Mutating a nanobody against prophage protein DUF1660

The target was prophage protein DUF1660 from Leeuwenhoekiella aequorea, possibly a single domain of it.

Target sequence: MNATPSAMSFIKSLKCRVFGHKYQVSKSYKTEQQEYQCLHCQREFTTDDNGEIQPLTPKLKRINEVMEKFYIIKQERQAA

Starting nanobody, numbered sequentially along the chain: QVQLQESGGGLVQAGGSLRLSCAVSGSIFRISALGWYRQAPGKQREFVASILSGGLLNYRDSVKGRFTISRDNAKNTVYLQMNSLKPEDTAVYYCNARTPGLFDDDDEYRYWGQGTQVTVSS

Predicted starting complex, target first:
Amino acid sequence: MNATPSAMSFIKSLKCRVFGHKYQVSKSYKTEQQEYQCLHCQREFTTDDNGEIQPLTPKLKRINEVMEKFYIIKQERQAA
Amino acid sequence: QVQLQESGGGLVQAGGSLRLSCAVSGSIFRISALGWYRQAPGKQREFVASILSGGLLNYRDSVKGRFTISRDNAKNTVYLQMNSLKPEDTAVYYCNARTPGLFDDDDEYRYWGQGTQVTVSS
Repeated sequence: MNATPSAMSFIKSLKCRVFGHKYQVSKSYKTEQQEYQCLHCQREFTTDDNGEIQPLTPKLKRINEVMEKFYIIKQERQAA
Repeated sequence: QVQLQESGGGLVQAGGSLRLSCAVSGSIFRISALGWYRQAPGKQREFVASILSGGLLNYRDSVKGRFTISRDNAKNTVYLQMNSLKPEDTAVYYCNARTPGLFDDDDEYRYWGQGTQVTVSS
């Protein structure tokens, strides 16, 4: 069991509901795609194709990772 | 609970500059993101720029390097500095605030101003 929603997790969620999210960059990809984490509730976010922030789902995280792999392959082919 | 009032729009020649302002009032402490959107005639409203509560900035690719979003916390005002304007930037520009929902973890409230017209002549 990796993590349990605890009283502390619940309190952090309530903090966001009252005071809003506070974002910090948690990961940057070579594609310039970024991921963010809220300092209060620890929820994760990314940006959509328009640049607008949205929740980070496992599917979106996988897409970000795969897009970086394709980007690296393309750069290596151009350099060859 | 959040009120937004845009100003600073107008007519400008291509290549010119304009600065939009948005006065923010109400429950400011709940705002997770402030931003600008725009809507040209016959098109859907589109994201332009945002400043997140942590100070992080996001821009639509087509405006990167030309537009700058900033805020003045003492005046509760967010700005959009628009340089090197092009006719395709012609639109009504809307200030936007996003807050978390109070009762639903997945919901988010979006507040909009009335909009300010920006017209860029060629």

All structures and binding effects described here were computed, and none was measured.

Design 1 made the mutation N58->L in CDR2 of the starting nanobody, and the affinity prediction came out flat. N58 had formed a hydrogen bond with the target's Y36. Leucine could not keep that bond, and lay against the target's T47 and I53 instead. Elsewhere, the nanobody's D104 took over from D105 in pairing with the target's R17, its P100 met R17, and its S32 lost contact with the target's Y23. A polar contact seemed to have been traded for nonpolar packing of similar value. The starting sequence remained the baseline, the best design so far.

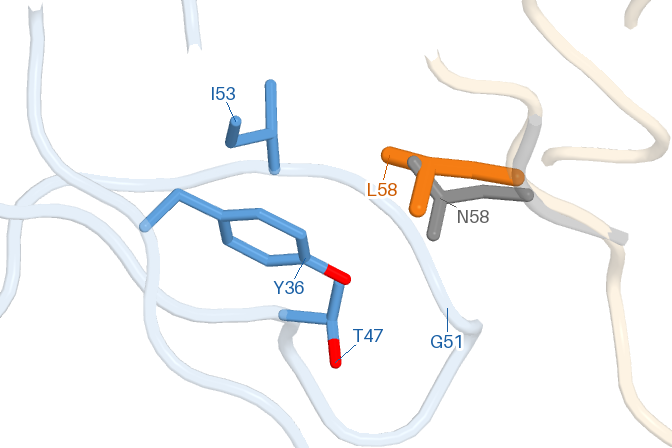
N58->L near the target's Y36, T47, G51 and I53, with the old side chain in gray, the new one in orange and target residues in blue. Only one of the repeated predictions is pictured each time, with dashes for its possible hydrogen bonds; the description keeps to bonds found in a majority of the models.

Design 2 introduced L52->F, also in CDR2, and the variant's predicted affinity for the target decreased sharply. In the baseline, L52 rested against the target's Y23 and I53, an aromatic and an aliphatic side chain that suit a nonpolar partner. Phenylalanine is nonpolar too, but larger and flatter, and it may not have fitted the same space. The complex could not be modelled reliably, so that explanation was only an inference. Leucine stayed.

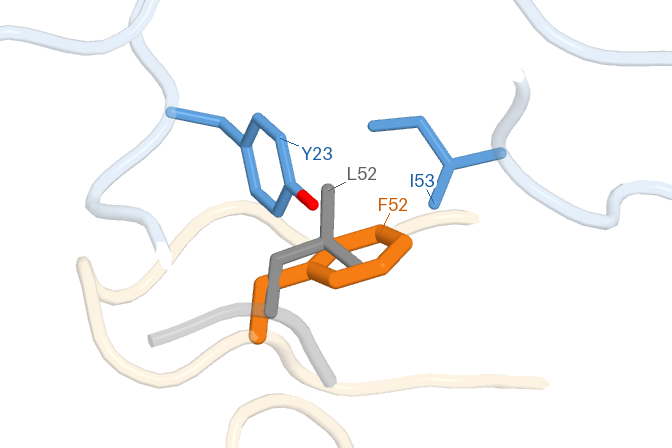
L52->F beside the target's Y23 and I53.

Design 3 tried L52->E, and its modelled grip on the target was far looser than the baseline's. Again no dependable binding arrangement emerged. Glutamate is close to leucine in size, but it would bring a charge against the target's Y23 and I53, shedding water with little to compensate. Together with the phenylalanine result, this suggested that the site cared about both shape and nonpolar character. The mutation was dropped.

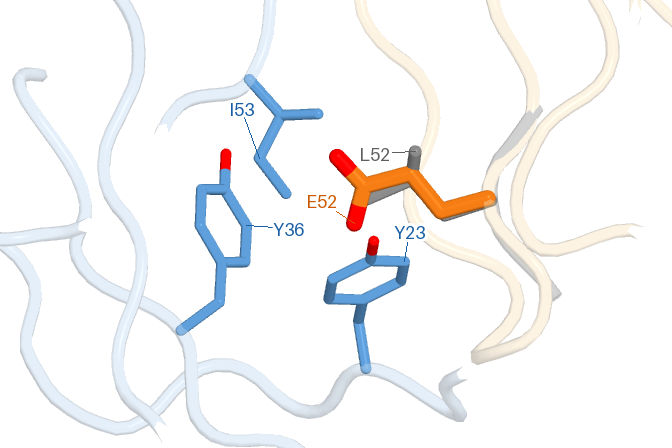
L52->E laid onto the baseline's pose, with the target's Y23, Y36 and I53.

Design 4 combined L52->F with two CDR3 mutations, T99->V and F103->G, and the affinity prediction went steeply down. T99 had made no consistent contact with the target, and F103 had only grazed the target's R17. The variant's placement was too uncertain to read new contacts from it. Since L52->F had done similar damage alone, it was enough to account for the result, and little could be learned about the other two mutations. None of the three was kept.

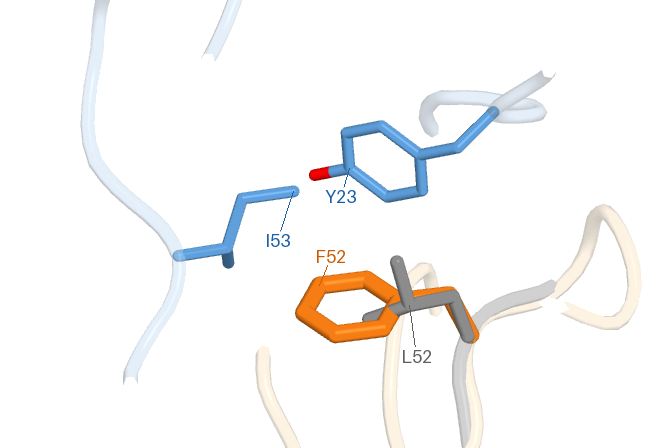
L52->F laid onto the baseline's pose, with the target's Y23 and I53.

Design 5 made R30->K in CDR1, and the variant's predicted affinity decreased. R30 had donated a hydrogen bond to the backbone of the target's R17. Lysine preserves the positive charge, but it is shorter and has a single amino group in place of the broad guanidinium, so it may have reached that backbone less well. No trustworthy model of the complex was available to check this. Charge alone was apparently insufficient, and arginine was retained.

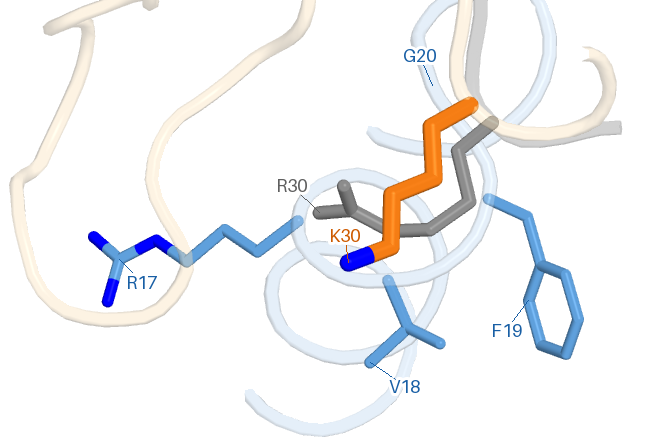
R30->K near the target's R17, V18, F19 and G20.

Design 6 placed S32->K in CDR1, and its predicted grip was much looser than before. S32 had hydrogen-bonded to the backbone of the target's H21 while sitting against H21 and Y23. A serine can do this only from very close range, which implied limited room. A long, charged lysine was probably hard to accommodate there, although the prediction settled on no clear pose. The baseline was unchanged.

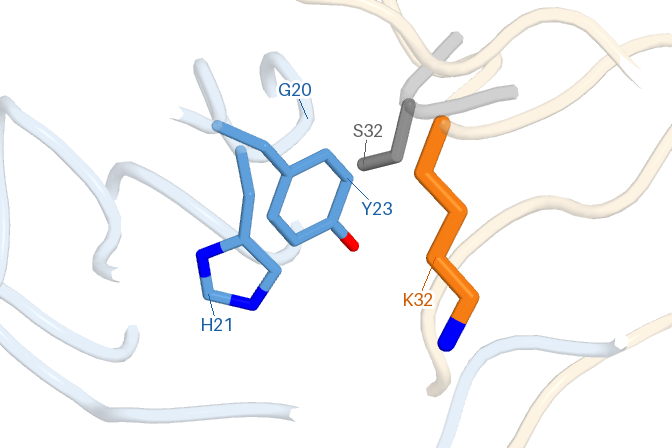
S32->K near the target's G20, H21 and Y23.

Design 7 tested S32->I, and the affinity prediction was down by a wide margin. This complex was also left unresolved. Isoleucine might seem a reasonable neighbor for the ring of the target's Y23, but its side chain cannot hydrogen-bond to the H21 backbone, and it branches right next to the main chain. The likely cost was a lost polar bond together with crowding. Serine was kept.

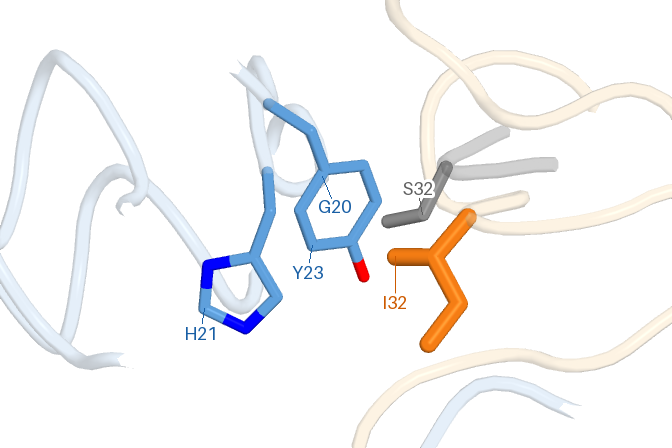
S32->I near the target's G20, H21 and Y23.

Design 8 reversed a charge with R30->E, and the variant's expected affinity decreased. Glutamate cannot donate the hydrogen bond that arginine had made to the backbone of the target's R17, and its negative charge would be a poor match for carbonyl oxygens at the end of a helix. With no reliable structure for the variant, this stayed a chemical argument. Lysine had also fared poorly, so the sign of the charge could not be the whole story. The mutation was set aside.

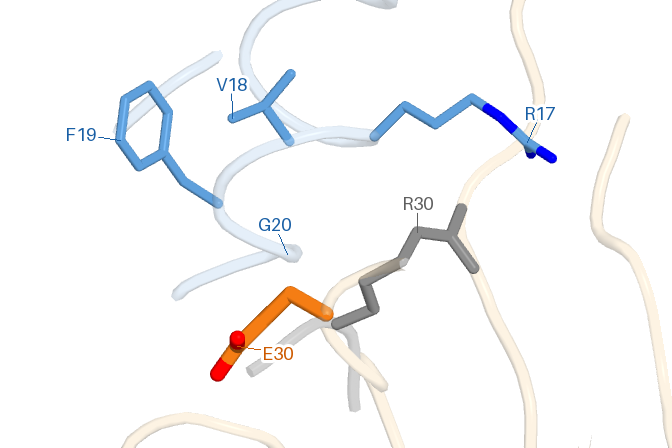
R30->E near the target's R17, V18, F19 and G20.

Design 9 carried F29->V and R30->S in CDR1 along with R110->Y in CDR3, and its modelled grip was about as tight as before. F29 had packed against the target's V18 and F19, whereas the smaller valine only brushed them. S30 lay loosely along the target's R17 to G20 without arginine's backbone hydrogen bond. Y110 gave up the salt bridge to the target's E52 and made only slight contact with it.

The contacts did not explain why so many losses cost so little. They did qualify the lesson at nanobody position 30: arginine was dispensable, at least in this combination, and a small neutral residue may have been easier to accept than a different long, charged one. The baseline stood.

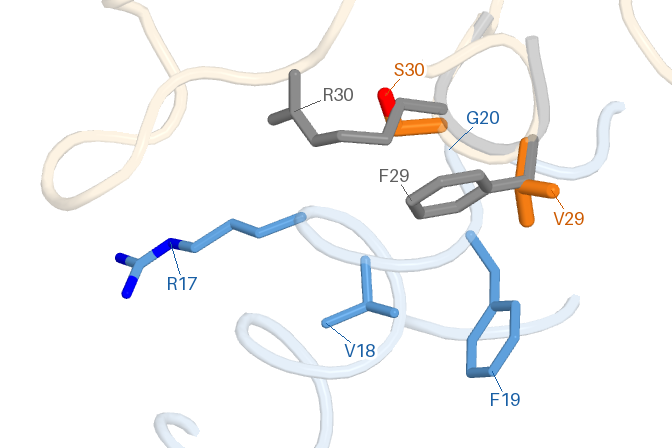
R30->S and F29->V near the target's R17, V18, F19 and G20.

Design 10 made Y109->D in CDR3, and the affinity prediction went up. Neither the tyrosine nor the aspartate had a steady contact with the target, so direct contacts offered no explanation. The aspartate might have influenced the shape of CDR3, or added a favorable long-range attraction to a target rich in lysine and arginine, but both ideas were conjecture. Y109->D became part of the baseline.

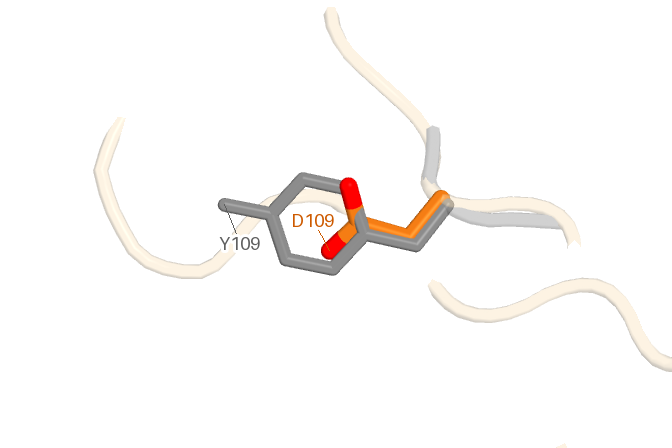
Y109->D, with no target residue near enough to be drawn.

Design 11 added L56->D in CDR2 and F103->W and R110->I in CDR3, and the variant's predicted affinity decreased greatly. L56 had covered a patch formed by the target's Y23, Q24, V25 and Y36, F103 had lightly touched the target's R17, and R110 had paired with the target's E52. The new complex could not be placed with confidence. Putting a short, charged aspartate on a largely nonpolar patch was a plausible cause, especially as the R110 salt bridge had been expendable in design 9. No variant separated the three mutations, however, and all were discarded.

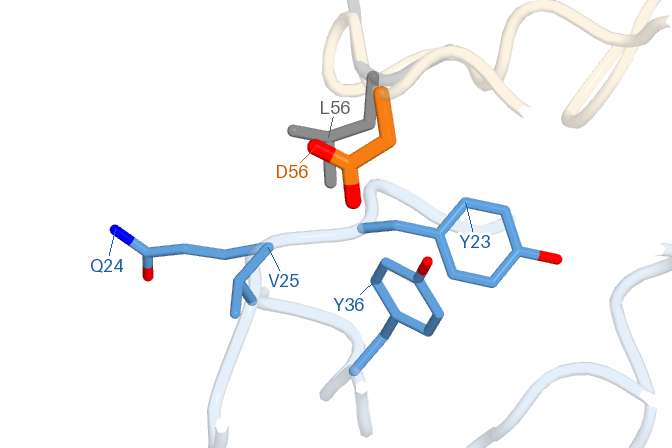
L56->D laid onto the baseline's pose, with the target's Y23, Q24, V25 and Y36.

Design 12 tried L52->Y, and its computed grip was far looser than the baseline's. Like the other replacements at this position, it gave no convincing pose. Tyrosine has the bulk of phenylalanine plus a hydroxyl that needs a partner. With two aromatic residues and one acidic residue all faring badly, the simplest reading was that the surface of the target's Y23 and I53 suited a medium-sized aliphatic side chain. Leucine stayed again.

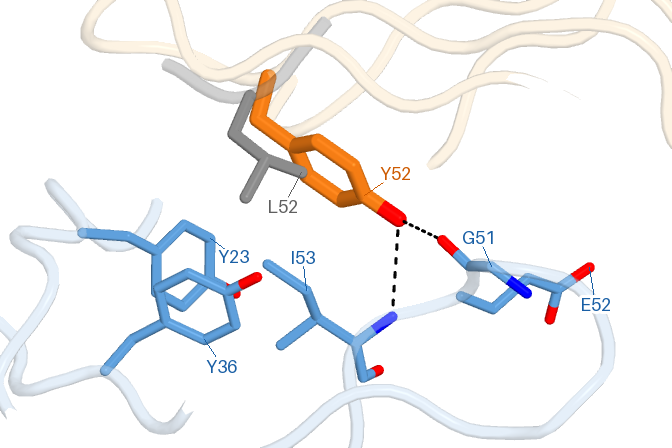
L52->Y among the target's Y23, Y36, G51, E52 and I53.

Design 13 made S32->N, and the affinity prediction rose. Asparagine kept the hydrogen bond to the backbone of the target's H21 and the packing against H21 and Y23. The additions appeared nearby. The nanobody's S53 gained a main-chain hydrogen bond to the backbone of the target's Y23 and packed against that residue, while the nanobody's R30 came to rest on the target's F19.

Asparagine is compact and polar, unlike the long lysine or the nonpolar isoleucine, and its slightly greater reach than serine may have let CDR1 and CDR2 seat better. S32->N joined Y109->D in the baseline.

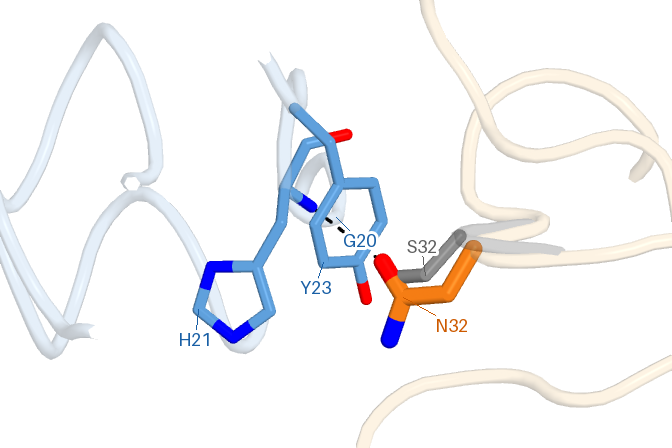
S32->N near the target's G20, H21 and Y23.

Design 14 introduced D105->R in CDR3, and the variant's predicted affinity was roughly maintained. D105 had formed salt bridges with the target's R17 and R43 and a hydrogen bond with its S13. Arginine lost those interactions and brought a like charge close to R43, although it packed against R17 and made a backbone hydrogen bond to R43. Those contacts may have compensated, and salt bridges exposed to water often contribute less than their appearance suggests. With no gain, aspartate was retained.

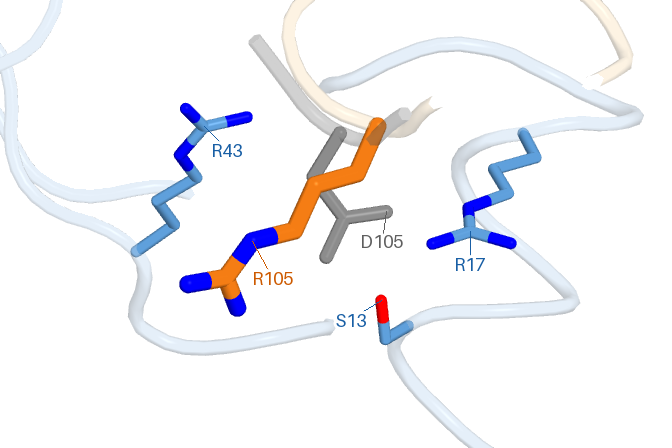
D105->R near the target's S13, R17 and R43.

Design 15 made G101->W in CDR3, and its predicted grip was looser than before. Glycine had only skimmed the target's R17, and tryptophan did no more despite its size. The nanobody's neighboring L102 gained packing and a backbone hydrogen bond with R17, while its N32 lost packing against the target's H21. These shifts did not clearly explain the decline. The loop may have relied on glycine's backbone freedom, and glycine was kept.

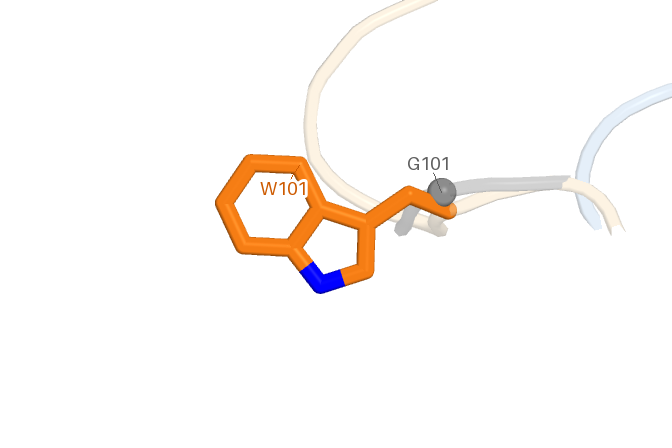
G101->W, with no target residue close enough to appear.

Design 16 combined N58->L in CDR2 with F103->G and D104->S in CDR3, and the affinity prediction moved up. As in design 1, L58 exchanged the hydrogen bond to the target's Y36 for packing on the target's T47 and I53. G103 formed a backbone hydrogen bond to the target's R17, which phenylalanine had merely grazed. S104, like the aspartate before it, touched R17 only lightly, and the nanobody's N32 lost its packing against the target's H21.

A more flexible CDR3 might have brought its backbone closer to R17. N58->L had been neutral alone, but on an earlier baseline, so the gain could not be assigned to any one mutation. All three were carried forward.

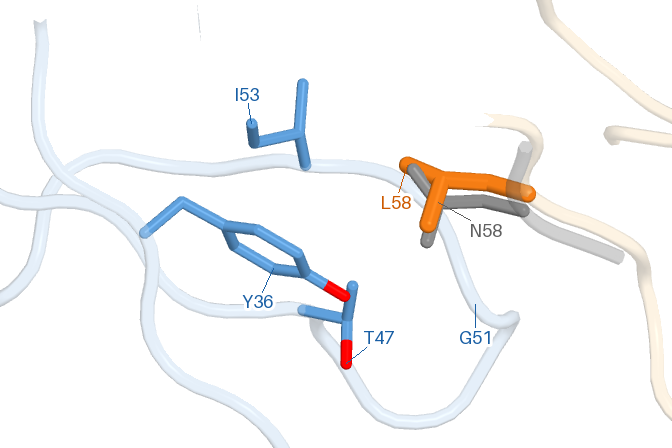
N58->L near the target's Y36, T47, G51 and I53.

Design 17 applied N32->S, restoring the starting residue, and the variant's predicted affinity decreased sharply. Serine still hydrogen-bonded to the backbone of the target's H21, but it no longer packed against Y23. The nanobody's R30 also lost its packing on the target's F19, its S53 lost its packing on Y23, and its D105 lost the hydrogen bond to the target's S13. This partly mirrored design 13 and supported the inference that asparagine helped seat the surrounding loops, since the H21 bond was present with either residue. N32 stayed.

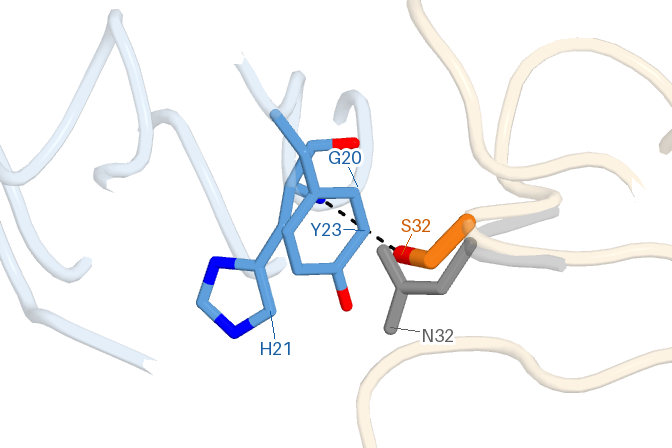
N32->S near the target's G20, H21 and Y23.

Design 18 carried S53->R and G54->R in CDR2 with P100->F in CDR3, and its modelled grip was much looser than before. The nanobody's S53 had hydrogen-bonded to the backbone of the target's H21 and Y23, its G54 had lain just beside the target's K22 and Y23, and its P100 had packed on the target's R17 and G20. No credible pose was found for the variant. Each mutation put a large side chain where a small one had approached the target, and the arginines added positive charge near K22. Crowding or repulsion was plausible, but the contributions could not be separated, and none of the mutations was kept.

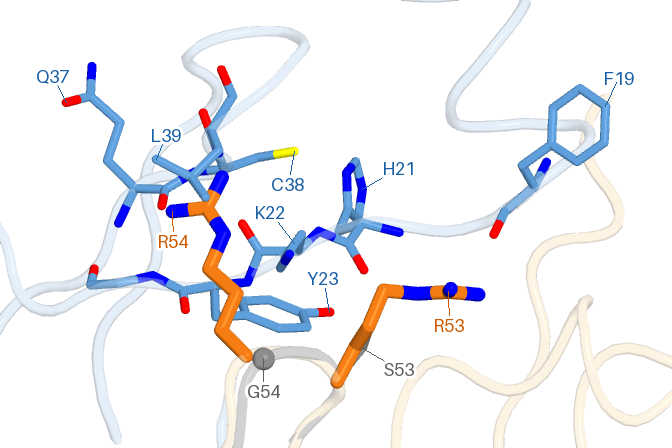
S53->R and G54->R laid onto the baseline's pose, with the target's F19, H21, K22, Y23, Q24, Q37, C38 and L39.

The best design overall was design 16, which differed from the start by S32->N, N58->L, F103->G, D104->S and Y109->D. Its interface was modelled with confidence, and its predicted binding was far better than that of the starting nanobody.

Final sequence: QVQLQESGGGLVQAGGSLRLSCAVSGSIFRINALGWYRQAPGKQREFVASILSGGLLLYRDSVKGRFTISRDNAKNTVYLQMNSLKPEDTAVYYCNARTPGLGSDDDEDRYWGQGTQVTVSS

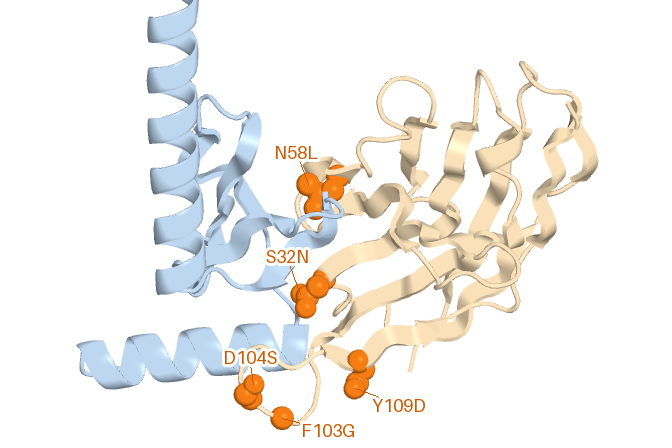
The whole final complex, with the target in pale blue, the nanobody in pale orange and the side chains that differ from the start as orange spheres.

The predictions favored a close fit around the target's H21, Y23 and I53. The firmest preferences were for leucine at nanobody position 52, against Y23 and I53, and asparagine at position 32, bonded to the H21 backbone and packed on Y23. Beside them, the nanobody's small S53 bonded to the target's backbone and its L56 covered the patch from Y23 to V25 and Y36, although both were changed only in combinations. Position 58 accepted either asparagine or leucine.

Around the target's R17, the favored design used arginine at nanobody position 30, proline at 100 and glycine at 101 and 103, with aspartate at 109 helping for reasons the contacts did not show. The nanobody's Y37, F47 and R98 met the target's G51 to I53 but were never varied. The salt bridges from nanobody positions 105 and 110 appeared replaceable. The predictions argued against aromatic or acidic residues at 52, lysine or isoleucine at 32 or a return to serine there, lysine or glutamate at 30, tryptophan at 101 and, less certainly, charge at 56 or added bulk at 53, 54 and 100.